Scientist: The target is PqqD, the pyrroloquinoline quinone biosynthesis peptide chaperone from Pseudomonadota: MIDDSVPCLPRGTRLHHDRVRDTMVLLVPERALLLDETGNAILREVDGRSTVNTIAARLAERYGAPEAAVMSDVRDFLGGLVAQRLVDYR

The starting binder is a nanobody: QVQLVESGGGLVQAGGSLRLSCGASGTIYSINGMGWYRQASGKQRELVASITSGGSTDYADSVKGRFTISRDNAKNTVYLQMNSLKPEDTAVYYCKARLFDDIGLLKYWGQGTQVTVSS

The two are predicted to dock like this:
């Protein structure tokens, strides 16, 4: 289950604060990918130790949001980056 | 640019059925997840059902057994089959997609479709 997986950023991929846009972008070998607010919040929790479940629970508590909705978006966002090989599961 | 368009809402009597559709159009590299949310007047928007690219589904407890989410990947379309409708299901229903396009991996919303269930 993806929910018990631990996401991590592989080499050559990092979170960067774009001062021109005043937002976070994901820097990858070929380009910068724009993040929305929730995508940025999710990636800031990617520490190579926390499961998808744990990340969703932290974000739901921090933002006072329903955990089911947060979990759905976390799964979709991280799963998409894994499919593009921009995030790995341990 | 990506656009989500919902259809299939309307007025229905309690116990009836509706099928919502949501099509995604534009330059789309992949769709990672799609879902349906609803917002009743004066309430927060809530998750109703979600479906991953691999076909895994999740439902709000209040709709389990009555609603079924499905997707057609060839058409970039998600459906919500709503059976045994109750007045409490009355809301604006919004389609949501998290998808990879030429900008990034962003979340998109439709404009919503009204579902009204009369007693």
């Amino acid at each position: 289950m993806i929910d018990d997986s631990v996401p991590c950023l592989p080499r050559g991929t990092r979170l960067h604060h774009d001062r021109v846009r005043d937002t976070m972008v994901l820097l990858v070998p070929e380009r910068a990918l724009l993040l929305d607010e929730t995508g940025n919040a999710i990636l800031r929790e990617v520490d190579g130790r926390s499961t998808v479940n744990t990340i969703a629970a932290r974000l739901a508590e921090r933002y006072g949001a329903p955990e089911a909705a947060v979990m759905s978006d976390v799964r979709d966002f991280l799963g998409g980056l894994v499919a593009q090989r921009l995030v790995d599961y341990r | 640019q990506v656009q989500l368009v919902e259809s299939g809402g309307g007025l229905v009597q309690a116990g009836g059925s509706l099928r919502l559709s949501c099509g995604a159009s534009g330059t789309i590299y992949s769709i990672n997840g799609m879902g349906w949310y609803r917002q009743a007047s004066g309430k927060q928007r809530e998750l109703v059902a979600s479906i991953t690219s691999g076909g895994s589904t999740d439902y709000a407890d209040s709709v389990k057994g009555r609603f079924t989410i499905s997707r057609d990947n060839a058409k970039n379309t998600v459906y919500l089959q709503m059976n045994s409708l109750k007045p409490e299901d009355t809301a604006v229903y919004y389609c949501k997609a998290r998808l990879f396009d030429d900008i990034g991996l962003l979340k998109y919303w439709g404009q919503g479709t009204q579902v009204t269930v009369s007693s």

Numbering runs sequentially along each chain. Where does the nanobody sit?

Colleague: The structures and binding effects here are all computed, not measured. The site combines the target's acidic D36, D73 and D76 with a greasy stretch from L33 to L35 and a helical face bearing F77, G80, L81 and Q84. The binder's CDR3 supplies most contacts, with K96, R98 and K107 facing the acids and F100, I103, L105 and L106 packing nearby.

Scientist: What happens with N32D, R98K and F100L together?

Colleague: They are predicted to weaken binding sharply, leaving no reliable pose. Originally, the binder's N32 rests on target G80 and F100 on Q84, while R98 forms salt bridges with D36 and D73 and a hydrogen bond to T38. Lysine keeps the charge but may not span those partners, though any of the swaps could be responsible.

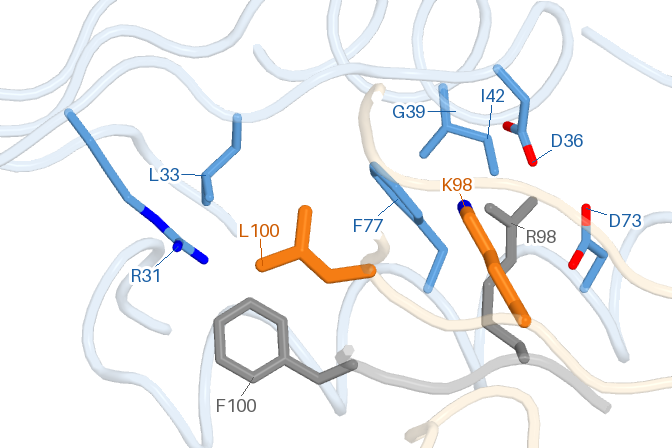
R98K and F100L laid onto the earlier pose near target L33, D36 and D73, with old side chains gray, new ones orange and target residues blue. The close-ups each come from a single predicted structure, whose polar contacts are dashed; some don't hold up in repeat predictions, and the text doesn't count them.

Scientist: And N32D with R98L and K107I?

Colleague: That design is predicted to be strongly deleterious, with no dependable placement. Like R98, the binder's K107 pairs with target D73. Removing both positive charges while adding an aspartate probably suits this acidic surface poorly.

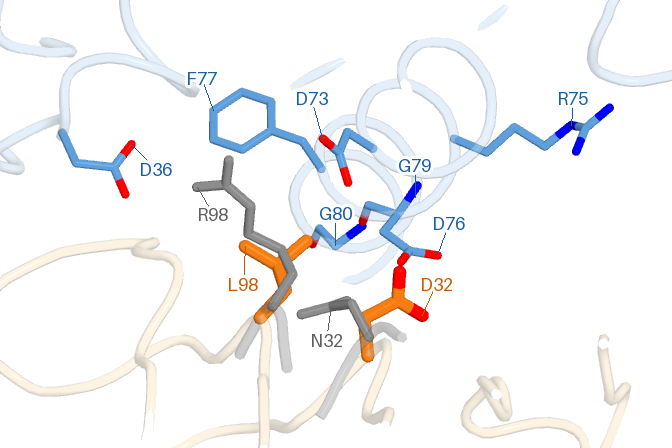
R98L and N32D near target D36, D73, D76 and G80.

Scientist: What about S56D, in CDR2?

Colleague: It is predicted to be neutral, so the starting design remains the incumbent. Neither serine nor aspartate makes lasting contact with the target.

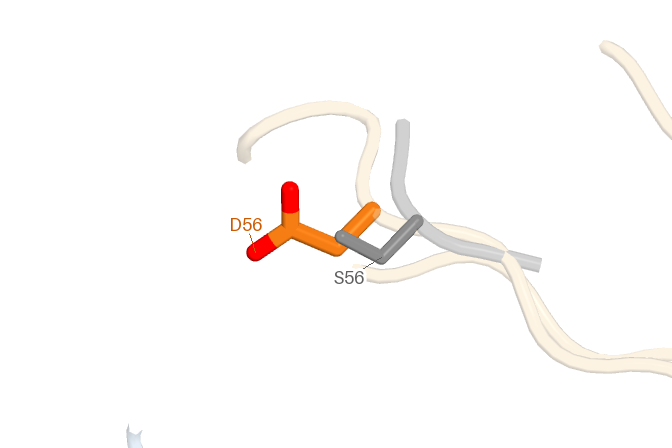
S56D, with no target residue close enough to draw.

Scientist: How do S50R, I103P and L106F fare?

Colleague: Predicted binding weakens greatly, and the pose becomes uncertain. In the incumbent, S50 grazes target S72, I103 lies against L34, and L106 against L35 and D36. Proline could distort CDR3, or the larger side chains could crowd the interface.

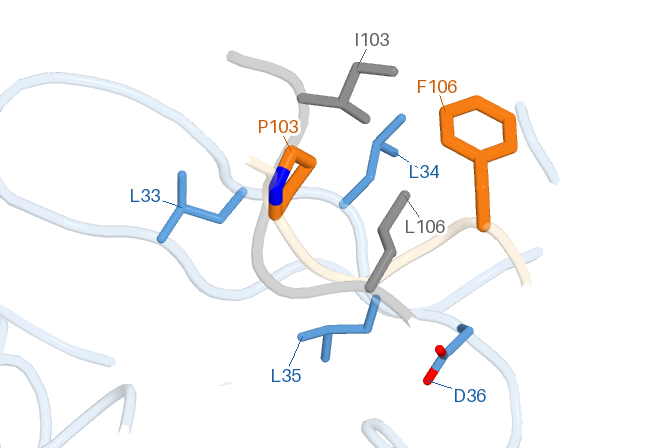
L106F and I103P laid onto the earlier pose beside target L33 to D36.

Scientist: Suppose the only swap is L106I.

Colleague: That is predicted to weaken binding. Isoleucine keeps target L35 and D36 and adds L34. The binder's F100 reaches L86, and N32 and L105 gain hydrogen bonds to the backbones of D76 and L34. However, N32 leaves G80, and framework L47 leaves A68 and A69. Branching nearer the backbone may reseat the binder, but this mix of gains and losses doesn't clearly explain the decline.

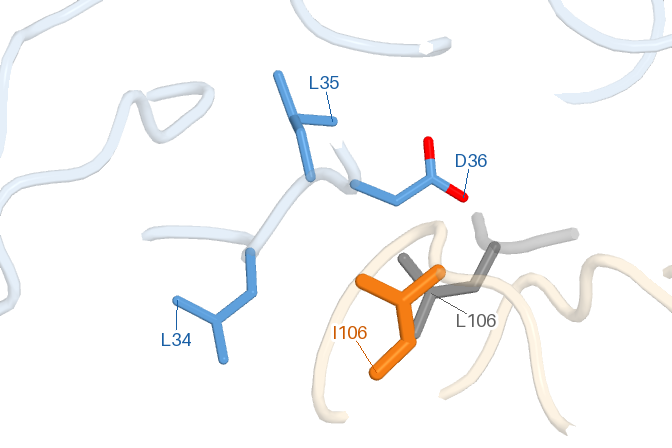
L106I beside target L34, L35 and D36.

Scientist: And L106I combined with F100T and K107S?

Colleague: The combination is predicted to be highly deleterious, and no trustworthy pose emerges. It removes the ring that meets target Q84 and the charge that pairs with D73, which plausibly compounds the cost of isoleucine.

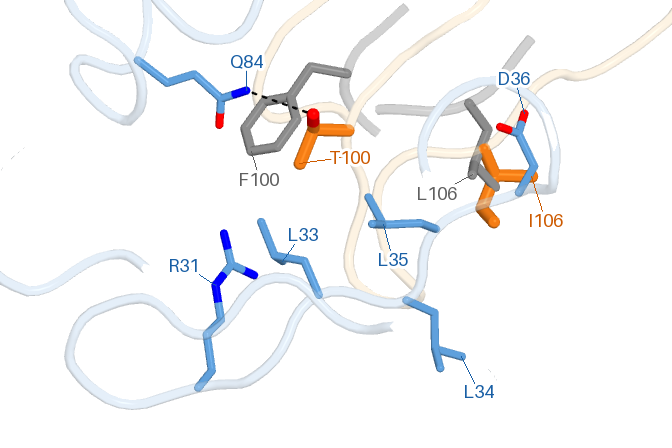
F100T and L106I near target L33 to D36 and Q84.

Scientist: What does Y29D do in CDR1?

Colleague: It is predicted to strengthen binding, and this design becomes the incumbent. Neither side chain holds a steady contact with the target. Elsewhere, the binder's Q44 gains a hydrogen bond to the backbone of target G64, and L47 meets S72. The effect seems indirect, and the local contacts don't explain it.

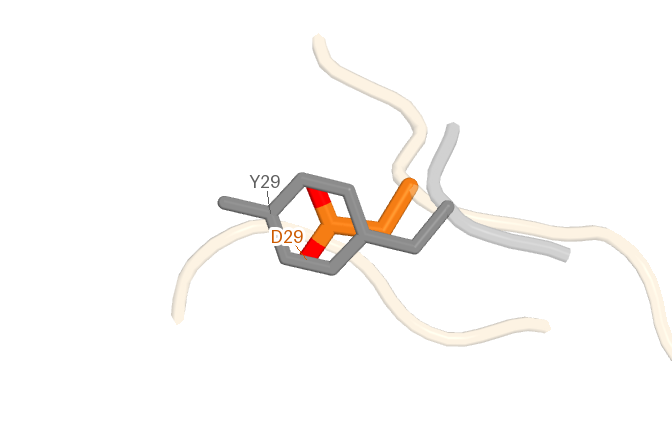
Y29D, with no target residue within drawing range.

Scientist: With D29 in place, what about L106G?

Colleague: It is predicted to weaken binding severely, with no convincing pose. The incumbent's leucine covers target L34, L35 and D36. Glycine removes that side chain and loosens the loop, and this design apparently has nothing to compensate.

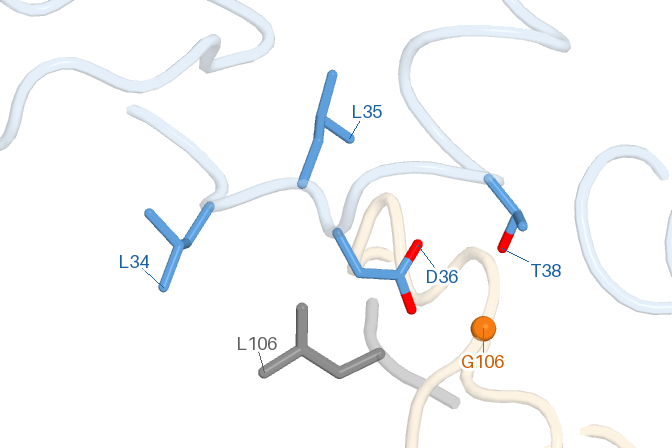
L106G laid onto the earlier pose near target L34, L35, D36 and T38.

Scientist: And L106F alone?

Colleague: That too is predicted to be strongly deleterious, and the binder finds no settled position. Phenylalanine is hydrophobic, but its broad, rigid ring may fit poorly where leucine meets target L34 to D36.

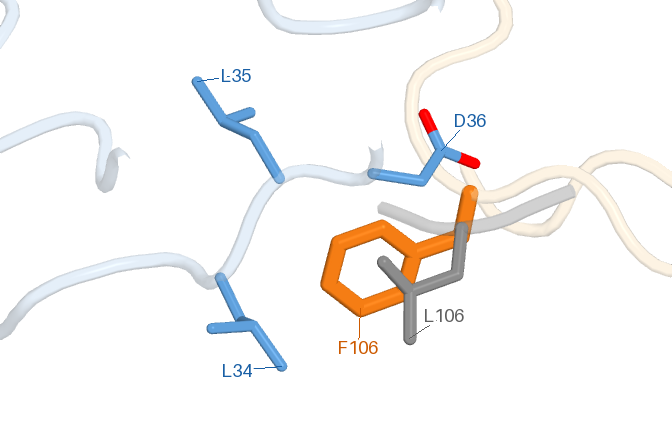
L106F laid onto the earlier pose beside target L34, L35 and D36.

Scientist: What does R98Y do by itself?

Colleague: Predicted binding weakens drastically, with no credible pose. Arginine links target D36, D73 and T38 while lying along D76 and F77. Tyrosine can pack and form hydrogen bonds but cannot make those salt bridges. Because the swap is isolated, it is the clearest sign that this arginine matters.

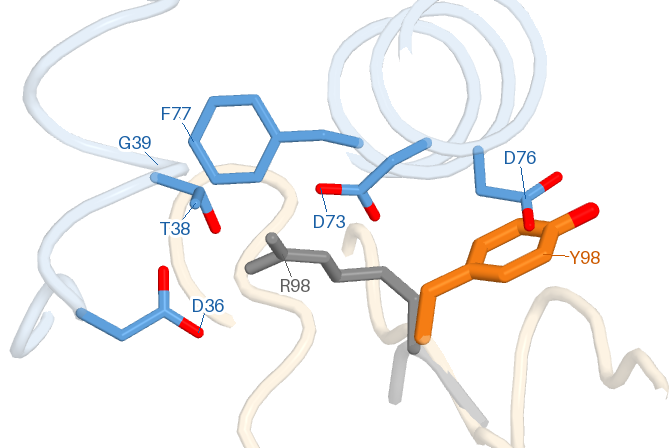
R98Y laid onto the earlier pose among target D36, T38, D73, D76 and F77.

Scientist: How about R98S, F100Y and I103L?

Colleague: They are predicted to be very deleterious, leaving the placement unresolved. The incumbent's F100 touches target G80 and Q84, and I103 meets L34 through packing and a backbone hydrogen bond. Those swaps are conservative, so the lost arginine is the likeliest cause, though this design doesn't isolate it.

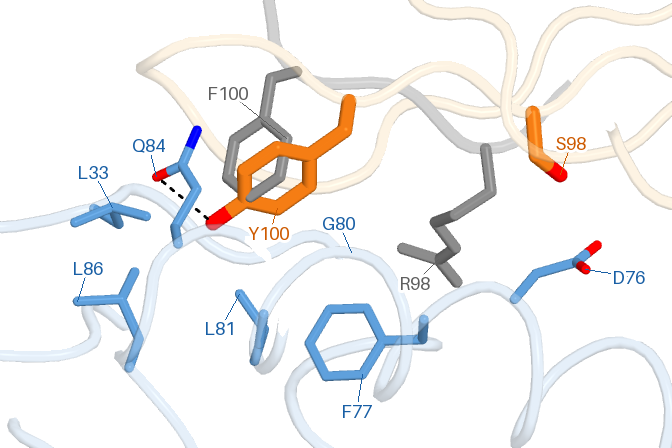
F100Y and R98S near target D76, F77, G80 and Q84.

Scientist: And F100Y with G33D and S50N?

Colleague: This set is predicted to weaken binding greatly, again without a reliable pose. The binder's G33 only brushes target D76, as S50 does S72. Aspartate at 33 could bring bulk and a like charge against D76, but the other swaps may contribute.

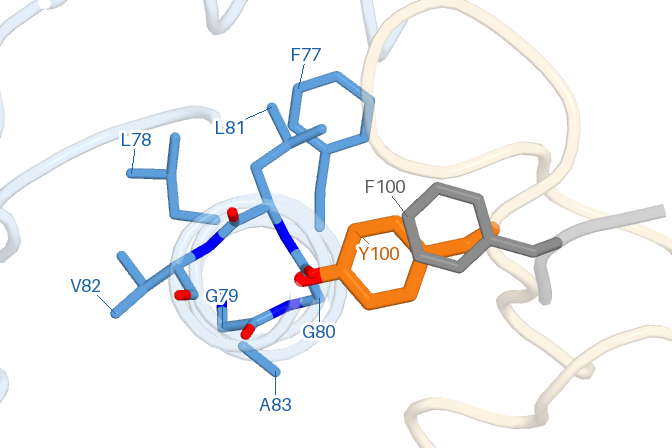
F100Y laid onto the earlier pose near target F77, G80 and L81.

Scientist: What comes of S30L, N32L and S56D?

Colleague: Together they are predicted to be beneficial, and all carry forward in a new incumbent. The binder's L30 skims target Q84 as serine did, L32 still rests on G80, and D56 has no steady partner. L47 loses S72, and F100 loses G80. Leucine may suit the exposed helix surface at that glycine better than asparagine. The earlier neutral prediction for S56D points toward CDR1, but the contacts don't settle it.

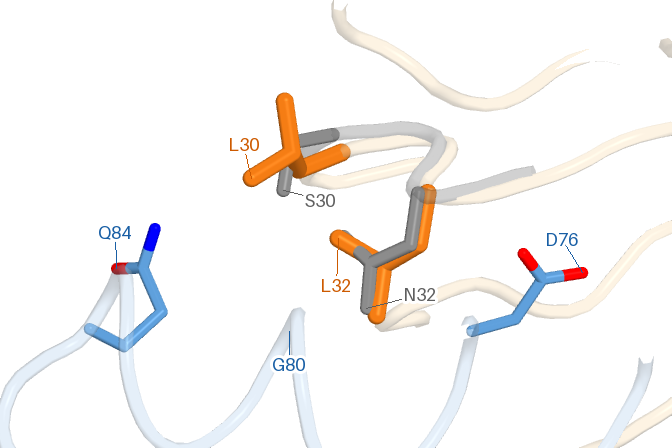
N32L and S30L near target D76, G80 and Q84.

Scientist: What about M34L, L106V and K107G on that design?

Colleague: They are predicted to be severely deleterious, with no well-defined pose. The binder's M34 hardly reaches target D76, but L106 lies on L35 and D36, and K107 pairs with D73 and makes a backbone hydrogen bond to D36. Shortening both CDR3 residues may undo that attachment.

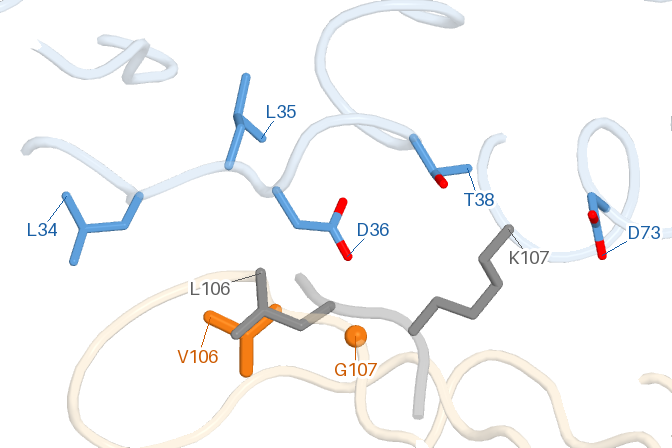
L106V and K107G near target L35, D36 and D73.

Scientist: And R98K, G104L and L105V?

Colleague: Predicted binding is far weaker, and the pose is in doubt. Besides the contacts of R98, the incumbent has G104 just brushing target L33 and L34, and L105 packing against F77 and L81 while its backbone bonds to L34. Leucine at 104 might crowd the strand, and valine might fall short of the helix. Retaining a positive charge at 98 doesn't rescue this combination.

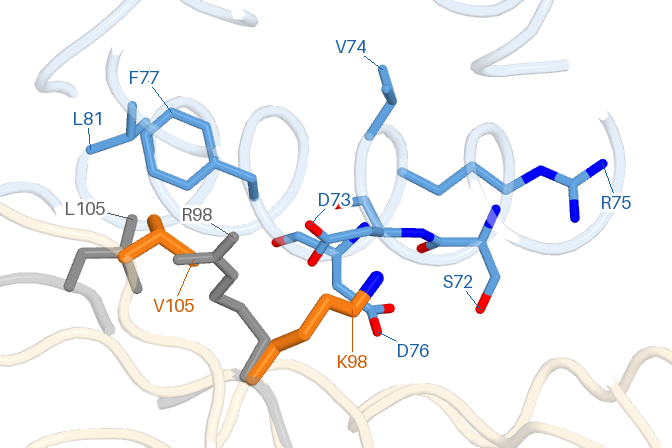
R98K and L105V laid onto the earlier pose near target D73, D76, F77 and L81.

Scientist: What happens with L30I, I31Y and L106G?

Colleague: They are predicted to strengthen binding, giving a new incumbent with a shifted pose. Where the binder's L30 only skimmed target Q84, I30 nestles against L33, Q84 and L86. Position 31, previously without a steady contact, gains a backbone hydrogen bond to Q84. The binder's D29 now pairs with target R31, and L32 reaches F77 and L81.

Meanwhile G106 gives up L35 and scarcely meets D36, and framework Q44 and L47 leave target P66, A68 and A69. L106G alone was strongly deleterious in the earlier prediction, so the larger CDR1 footprint plausibly compensates here. No single swap can take the credit.

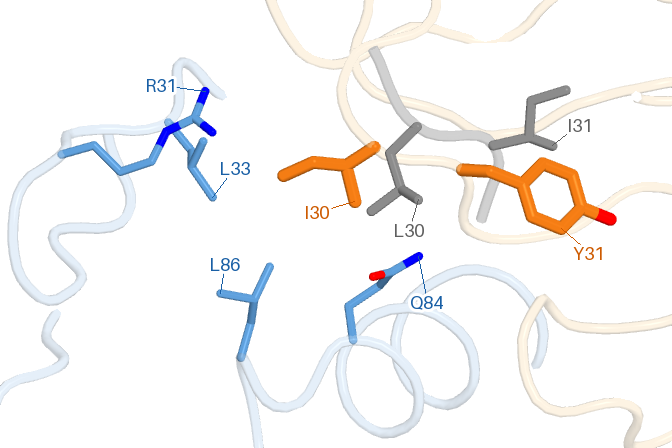
L30I and I31Y near target R31, L33, Q84 and L86, with the old binder laid onto the new pose.

Scientist: Which design is best overall?

Colleague: That last one, which has a confidently modelled interface and is predicted to bind far better than the start. It carries Y29D, S30I, I31Y, N32L, S56D and L106G: QVQLVESGGGLVQAGGSLRLSCGASGTIDIYLGMGWYRQASGKQRELVASITSGGDTDYADSVKGRFTISRDNAKNTVYLQMNSLKPEDTAVYYCKARLFDDIGLGKYWGQGTQVTVSS

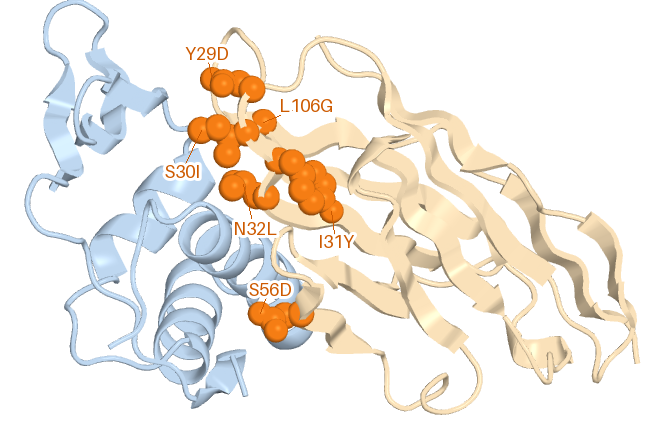
The final complex, with the target pale blue, the binder pale orange and side chains that differ from the start as orange spheres.

Scientist: So what does this target want from a binder?

Colleague: The predictions favor positive charges against its acids, especially arginine at binder position 98, which ends up engaging target D36 and T38, with K96 and K107 facing D73. At the edges, the binder's D29 and D58 complement target R31 and R75, while Y37 and S53 hydrogen-bond to S72 and the backbone of G80.

They also favor hydrophobic cover: binder I30 against target L33 and L86, L32 against F77 and L81, F100 against L33 and L35, and L105 against L35 and F77. Backbone hydrogen bonds join binder Y31 to Q84 and L105 to L34.

They disfavor replacing R98 and, on evidence from combined swaps only, removing K107 or adding aspartate at 32 or 33. At 106, they favor leucine over isoleucine, phenylalanine or glycine in the earlier pose, with glycine tolerated only alongside the remodelled CDR1.